Biochemist: The target is a phosphoribosyltransferase domain-containing protein from a Candidatus Woesearchaeota archaeon: MKLFSLEKVYNDTAELFLNIHESKYFPNVIGSVYRGGCSIIAPTIIDLYKAVGHNDFYHTSFKASSYNRPGERKKVQFEGLGSLKERIRDTDKVLILEDIIDEGRTFERIMQELRLVSNSVRFAVLYWRKDKNENNLVPDYYVEEVDDWINFPHEISDLADENLDLIQLKGGPWVEIAGLLRKEKNKRIA

The starting design is a 64-residue minibinder: GMTRAEQERQIALGLLVSAASLVKLADWQREQDGEDPEGVAFYRRHYREVLREYRAHMRAVAAS

The predicted pose of the binder on its target:
């Protein structure tokens, strides 16, 4: 098991964006795959596109999950992909964001579904377990090939383990995290 | 290496970041579509799920 710092994940997300931007890909539609694609990656990529002047896009998220029963092949179930497909036109440039590709089954199924509705679909990940890949599909963008299971942790904060007030002092997205935790205590969103 | 409590705390922190990201994405969904019930419901449902997981891991930290 590899344990990546929050700082590394933010830096790798910036590198992922630079790779996408260098290829001159400016999507009309961005989809992020819950959970890994939504955490850090999607907010950062969206902010970076806006920062370079590309604001004219639609973003949403969907979930893809795989499961097996004894004696059956793995299946992929989707939540929210149908709504995304209804918003895509065949001329749209689509970018899909995910944290990691492991066996590649969700990646394969997502691409199959989206290529039914768009002529331009690209898939971007931070990490690719190429050694576990069970198909011939290659992500359009990746930052690092990895050979182990990854946990997205946090060591940014030896200080952040102390309390929310210290977390806020880190600035940037950490101010939002502390604010959300206080708001959650007050609202009981359940 | 890392202790069990340290591992649980690391997982919990990642879940906090995920929760914060989901709120931000929900806000962006509202800006794009107004009150899109399906899009907002997706983020709200999964935000609650993430917070439940966070609390479970923090209980494991306390038990260590």
């Amino acid at each position: 098991m590899k344990l990546f710092s929050l700082e590394k994940v933010y830096n790798d997300t910036a590198e992922l964006f630079l790779n996408i931007h260098e290829s001159k890909y400016f999507p009309n539609v961005i989809g992020s795959v819950y959970r890994g694609g939504c955490s850090i990656i999607a907010p950062t990529i969206i902010d970076l596109y806006k920062a370079v002047g590309h604001n004219d896009f639609y973003h949403t998220s969907f979930k893809a999950s795989s499961y097996n029963r004894p004696g059956e092949r793995k299946k992929v179930q989707f939540e929210g992909l149908g709504s995304l497909k209804e918003r895509i036109r065949d001329t749209d440039k689509v970018l899909i964001l995910e944290d990691i590709i492991d066996e590649g089954r969700t990646f394969e199924r997502i691409m199959q579904e989206l290529r039914l509705v768009s002529n331009s679909v690209r898939f971007a990940v931070l990490y690719w377990r190429k050694d576990k890949n069970e198909n011939n599909l290659v992500p359009d963008y990746y930052v690092e090939e990895v050979d182990d299971w990854i946990n997205f942790p946090h060591e940014i904060s030896d200080l952040a383990d102390e309390n929310l007030d210290l977390i806020q002092l880190k600035g940037g997205p950490w101010v939002e995290i502390a604010g959300l935790l206080r708001k959650e205590k007050n609202k009981r969103i359940a | 290496g890392m202790t069990r409590a340290e591992q649980e705390r690391q997982i919990a922190l990642g879940l906090l970041v995920s929760a914060a990201s989901l709120v931000k994405l929900a806000d962006w969904q509202r800006e794009q579509d107004g009150e899109d019930p399906e899009g907002v419901a997706f983020y709200r449902r999964h935000y609650r799920e993430v917070l439940r997981e966070y609390r479970a891991h923090m209980r494991a930290v306390a038990a260590s």

Where do they meet?

Structural biologist: The binder's first helix lies along target Ile40 and Pro43, reaching the strand at Tyr58 and His59. Its second helix faces target Tyr34, Arg35 and Glu79. All structures and outcomes here are computed, without experimental confirmation.

Biochemist: Suppose Q10N and F42D go into the binder. What happens to binding?

Structural biologist: It is predicted to weaken sharply. Binder Gln10 rests on target Pro153, while Phe42 nestles among target Tyr34, Phe62 and Lys63. The mutant has no reliable pose. Burying a carboxylate in place of that ring could be costly, though neither mutation is isolated.

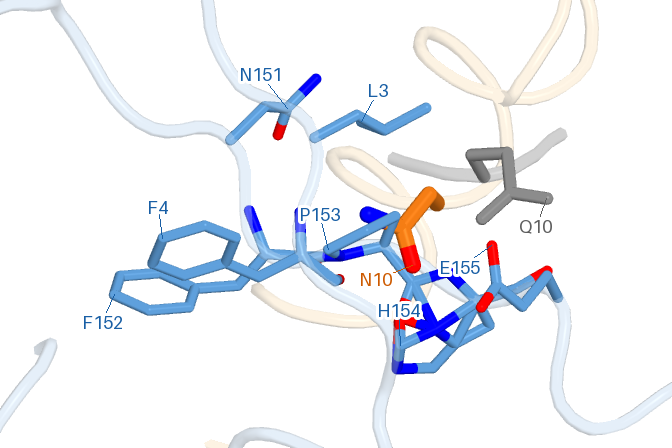
Q10N overlaid on the baseline pose near target Pro153, with the old side chain gray, the new one orange and target residues blue. Throughout, dashed lines are the polar contacts of just the one model drawn; the text follows the consensus of the predictions, so the two can differ.

Biochemist: Before I order Q10M with E53Q, should it bind better or worse than the baseline?

Structural biologist: Worse; predicted binding drops. Binder Met10 leaves target Pro153 for Leu3 and Glu155. On the second helix, Glu53's salt bridge to target Arg35 becomes a hydrogen bond, plausibly sacrificing charge attraction.

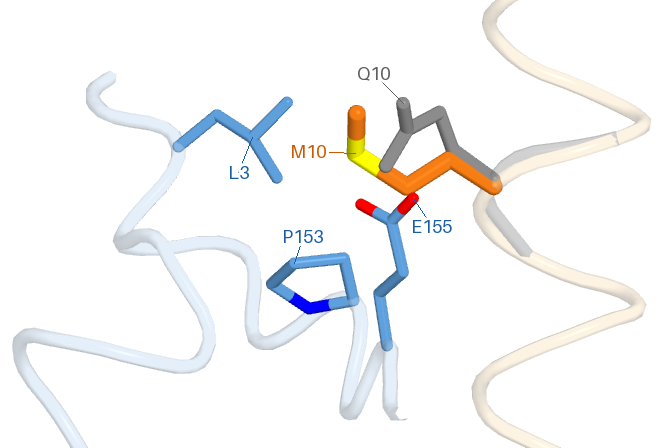
Q10M near target Leu3, Pro153 and Glu155, with the old binder overlaid on the new pose.

Biochemist: Evaluate Q29N with E38P: better, worse or equivalent?

Structural biologist: A far worse binder in the prediction, with no dependable placement. Binder Gln29 hydrogen-bonds to target Tyr58 and Thr60, which the shorter asparagine may not reach. Glu38 only grazes target Ser83.

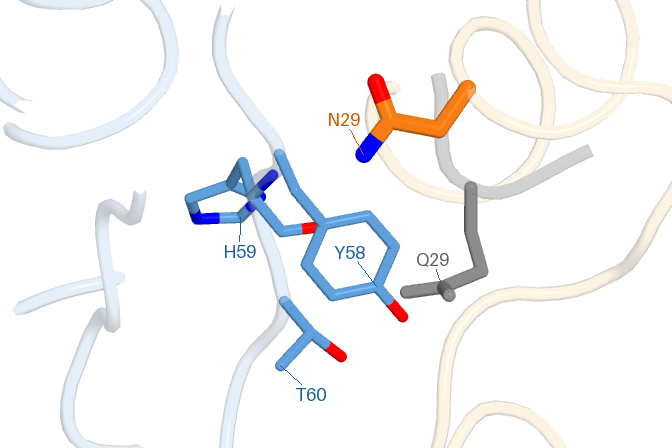
Q29N overlaid on the baseline pose beside target Tyr58, His59 and Thr60.

Biochemist: Do W28N and Q32E tend to improve or spoil binding?

Structural biologist: They are expected to spoil it badly, leaving the pose uncertain. Binder Trp28 covers target Pro43, Ile46 and Asp47, and Gln32 hydrogen-bonds to the target's His59 backbone. Asparagine offers little hydrophobic surface, and charged glutamate cannot donate a hydrogen bond; either could matter.

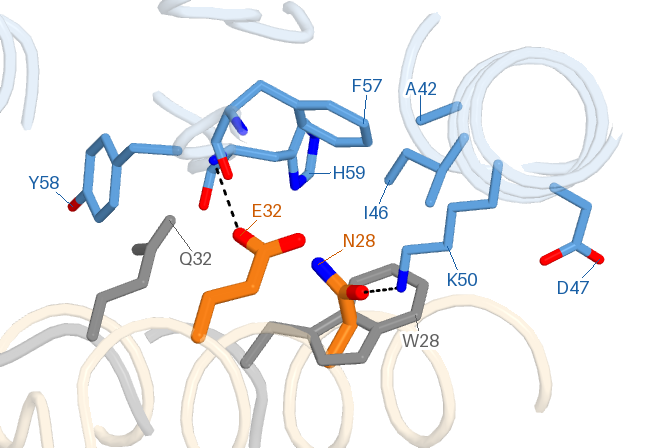
W28N and Q32E beside target Ile46, Asp47, Tyr58 and His59.

Biochemist: What would happen with L13R and S21T?

Structural biologist: Modelled binding weakens. On the first helix, position 13 exchanges target His154 for Ile156 and a salt bridge with Glu184. Position 21's hydrogen bond moves along the target backbone from Ile40 to Ser39. Binder Lys24 also loses its salt bridge to target Asp47, perhaps offsetting the new one.

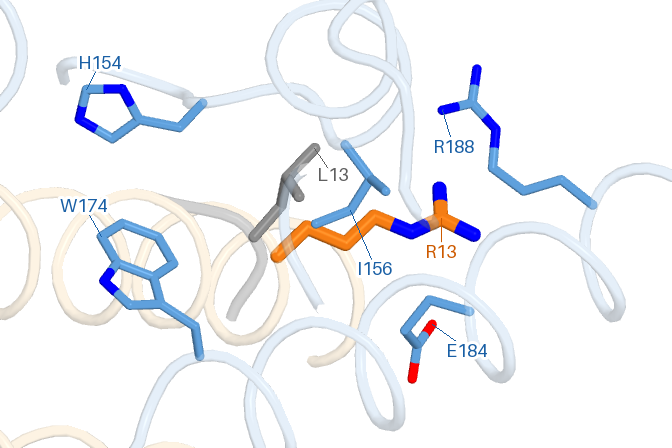
L13R among target His154, Ile156 and Glu184.

Biochemist: Does a mutant with S18A and W28F bind better or worse?

Structural biologist: Better; predicted binding improves, and this becomes the baseline. Binder Ala18 gives up serine's hydrogen bond to target Ser39. Phe28 keeps target Ile46 but trades Pro43 and Asp47 for Phe57 and His59. The smaller ring may suit that aromatic patch, though either mutation could be responsible.

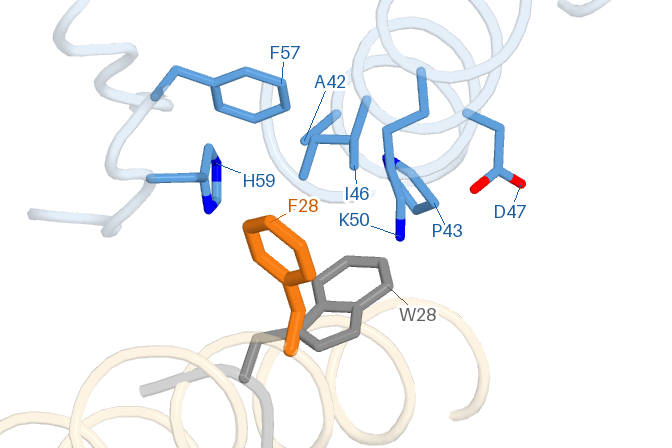
W28F among target Pro43, Ile46, Phe57 and His59.

Biochemist: How do you rate L22F with E53N?

Structural biologist: As a much worse binder, by prediction. Binder Phe22 touches target Tyr34 and Cys38 as leucine does, but Asn53 loses the salt bridge to target Arg35. Binder Glu49's hydrogen bond to target Tyr34 also disappears, possibly through crowding by the ring.

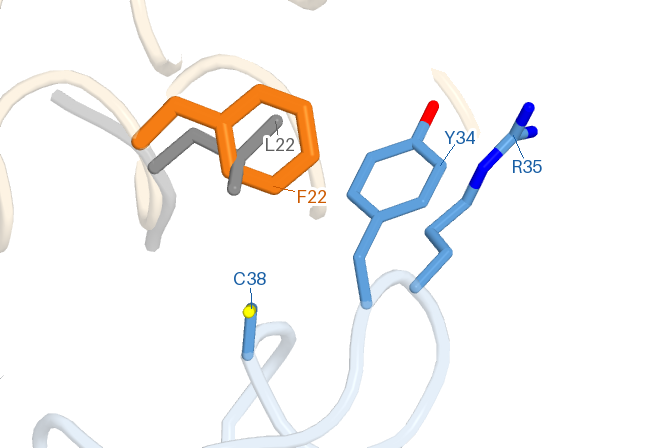
L22F beside target Tyr34, Arg35 and Cys38.

Biochemist: Do V17E, E49Q and Y54E help or harm binding?

Structural biologist: They are predicted to harm it severely, and no convincing pose emerges. In the baseline, Val17 sits against target Leu6 and Ile40, Glu49 engages target Tyr34 and Lys63, and Tyr54 meets target Leu180 and Glu184. The mutations put charge beside hydrophobic residues and remove it from a salt bridge, both plausibly unfavorable.

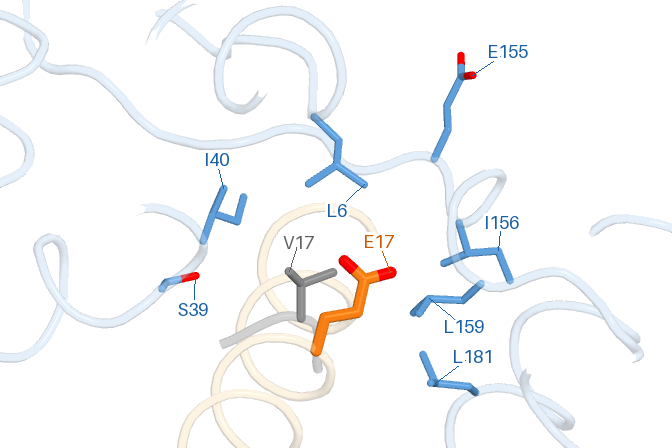
V17E overlaid on the baseline pose near target Leu6 and Ile40.

Biochemist: Suppose the binder carries L22Y and Y54R. What then?

Structural biologist: Binding is expected to weaken. Binder Tyr22 retains target Tyr34 and Cys38. Arg54 loses tyrosine's packing against target Leu180 and its hydrogen bond to Glu184, which it merely brushes despite their opposite charges.

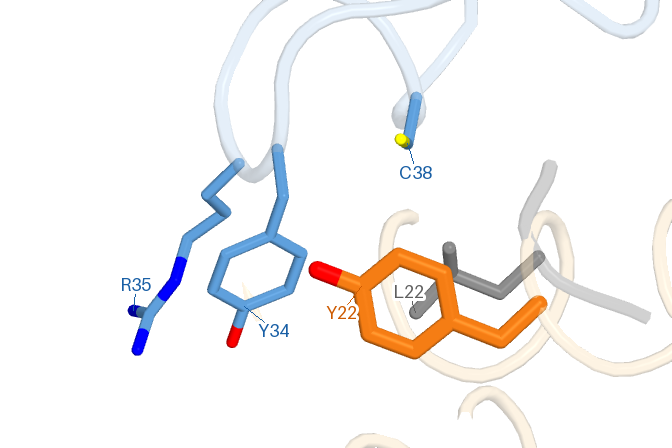
L22Y beside target Tyr34, Arg35 and Cys38.

Biochemist: Is a mutant with L25R, D27E and E49L worth ordering over the baseline?

Structural biologist: No; predicted binding falls steeply, with no trustworthy pose. Binder Leu25 fits among target Cys38, Ala42, Pro43 and His59, probably a poor home for arginine. Asp27's hydrogen bond to target Trp174 is also at stake, and leucine cannot reproduce Glu49's polar contacts.

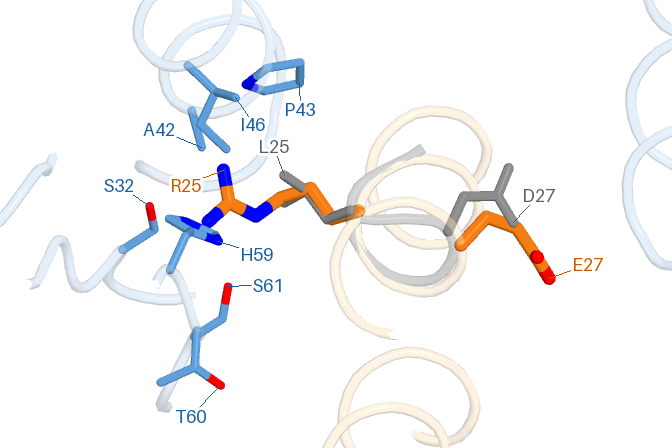
L25R and D27E overlaid on the baseline pose, with target Ala42, Pro43 and His59.

Biochemist: Evaluate R9W with L16A: better, worse or equivalent?

Structural biologist: About equivalent in the prediction, so the baseline stays. Binder Arg9 skims target Glu184, and Leu16 leans on target Leu180 and Leu181; neither replacement holds a steady contact. The pose shifts and binder Leu13 reaches target Leu6, which may compensate.

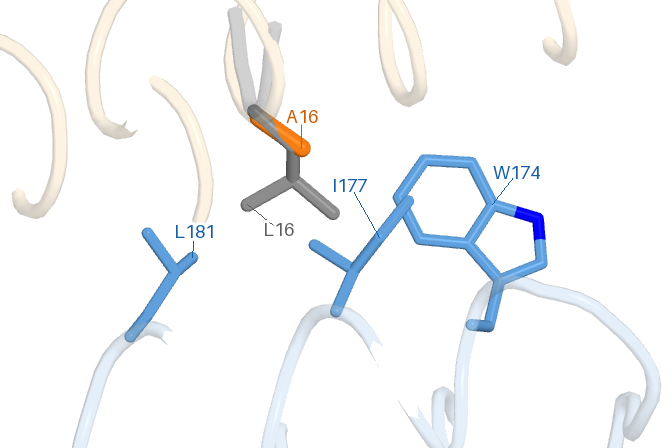
L16A near target Trp174, Ile177 and Leu181, with the old binder overlaid on the new pose.

Biochemist: Would Q29L with E49Q improve or spoil binding?

Structural biologist: Computed binding suffers greatly. Binder Leu29 touches target Tyr58 but cannot make glutamine's hydrogen bonds, and Gln49 lets go of target Tyr34 and Lys63. Binder Asp33 also loses its salt bridge to target Arg87. Packing seems a poor substitute for this polar network.

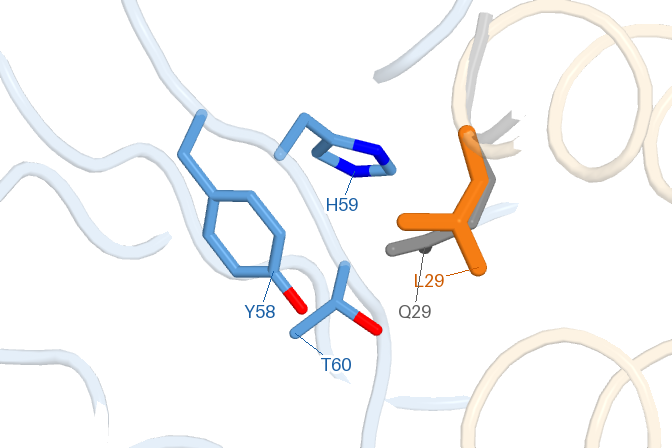
Q29L beside target Tyr58, His59 and Thr60.

Biochemist: What if Q10E and P37S are introduced?

Structural biologist: Predicted binding improves, making this the baseline. Binder Glu10 still rests on target Pro153, and loop position 37 has no lasting target contact before or after. Binder Gln29 gains packing against target Thr60, while Val23 and Lys24 lose some elsewhere. These contacts don't explain the gain.

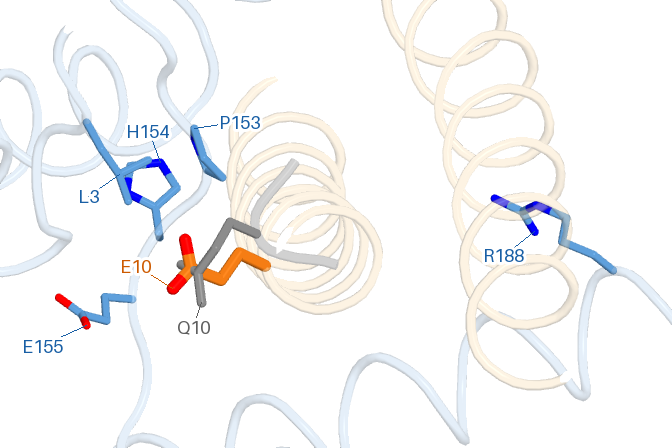
Q10E near target Leu3, Pro153 and Arg188.

Biochemist: Would Q32D with E53L bind better or worse than that?

Structural biologist: Far worse, as modelled. Binder Asp32 stays against target Tyr58 but loses the hydrogen bond to the His59 backbone. Leu53 hardly reaches target Arg35 and cannot form a salt bridge. Both losses may contribute.

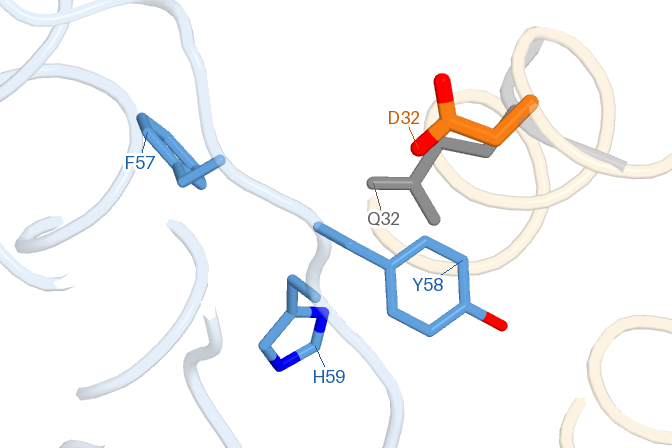
Q32D beside target Phe57, Tyr58 and His59.

Biochemist: How do you rate E38P, H46K and H57Y together?

Structural biologist: A better binder by prediction, and the mutations are kept. Binder Lys46 stays against target Tyr34 and replaces histidine's hydrogen bond to target Glu79 with a salt bridge, perhaps outweighing repulsion from target Lys63. Pro38 drops a hydrogen bond to target Ser83, and position 57 remains without steady contact. The binder's N-terminal end also gains contacts with target Leu3, Ser5 and Leu6, so no single mutation earns the credit.

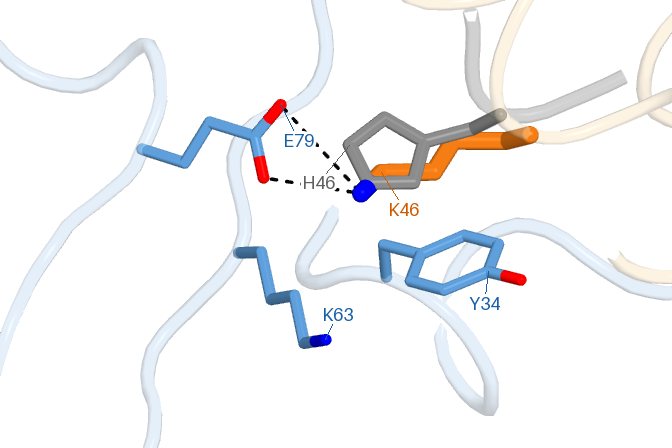
H46K among target Tyr34, Lys63 and Glu79.

Biochemist: Which design comes out best overall?

Structural biologist: The one carrying Q10E, S18A, W28F, P37S, E38P, H46K and H57Y, with a confidently modelled interface and far better predicted binding than the start: GMTRAEQEREIALGLLVAAASLVKLADFQREQDGEDSPGVAFYRRKYREVLREYRAYMRAVAAS

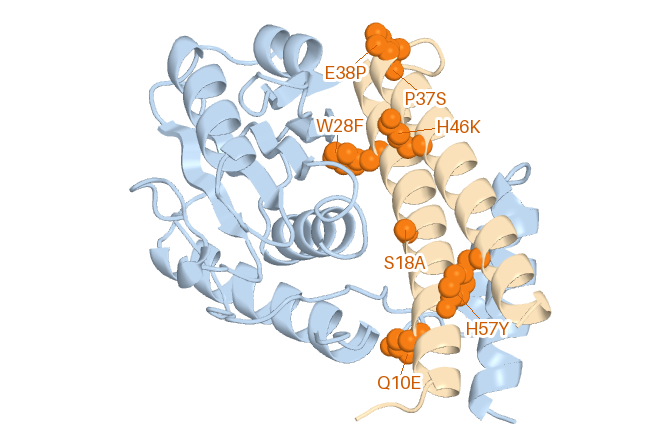
The final complex, with the target pale blue, the binder pale orange and side chains that differ from the start as orange spheres.

Biochemist: So what does this target want from a binder?

Structural biologist: The mutations come in groups, so the lessons are inferences. The predictions favor a hydrophobic face on the binder's first helix: Val17 against target Ile40, Leu22 against Tyr34, Leu25 against Pro43, and Phe28 against Ile46 and Phe57. On the second helix, they favor aromatic Phe42 beside target Tyr34 and Phe62.

Around these, they favor polar groups of matching length and charge. Binder Gln29 and Gln32 hydrogen-bond to the target strand from Tyr58 to Thr60, binder Glu49 and Glu53 meet target Tyr34 and Arg35, and binder Lys46 pairs with target Glu79.

Mutants fare worse when they put charge at binder positions 17, 25 or 42, place a ring at 22, remove the ring at 28, shorten the glutamines at 29 or 32, or neutralize 49 or 53.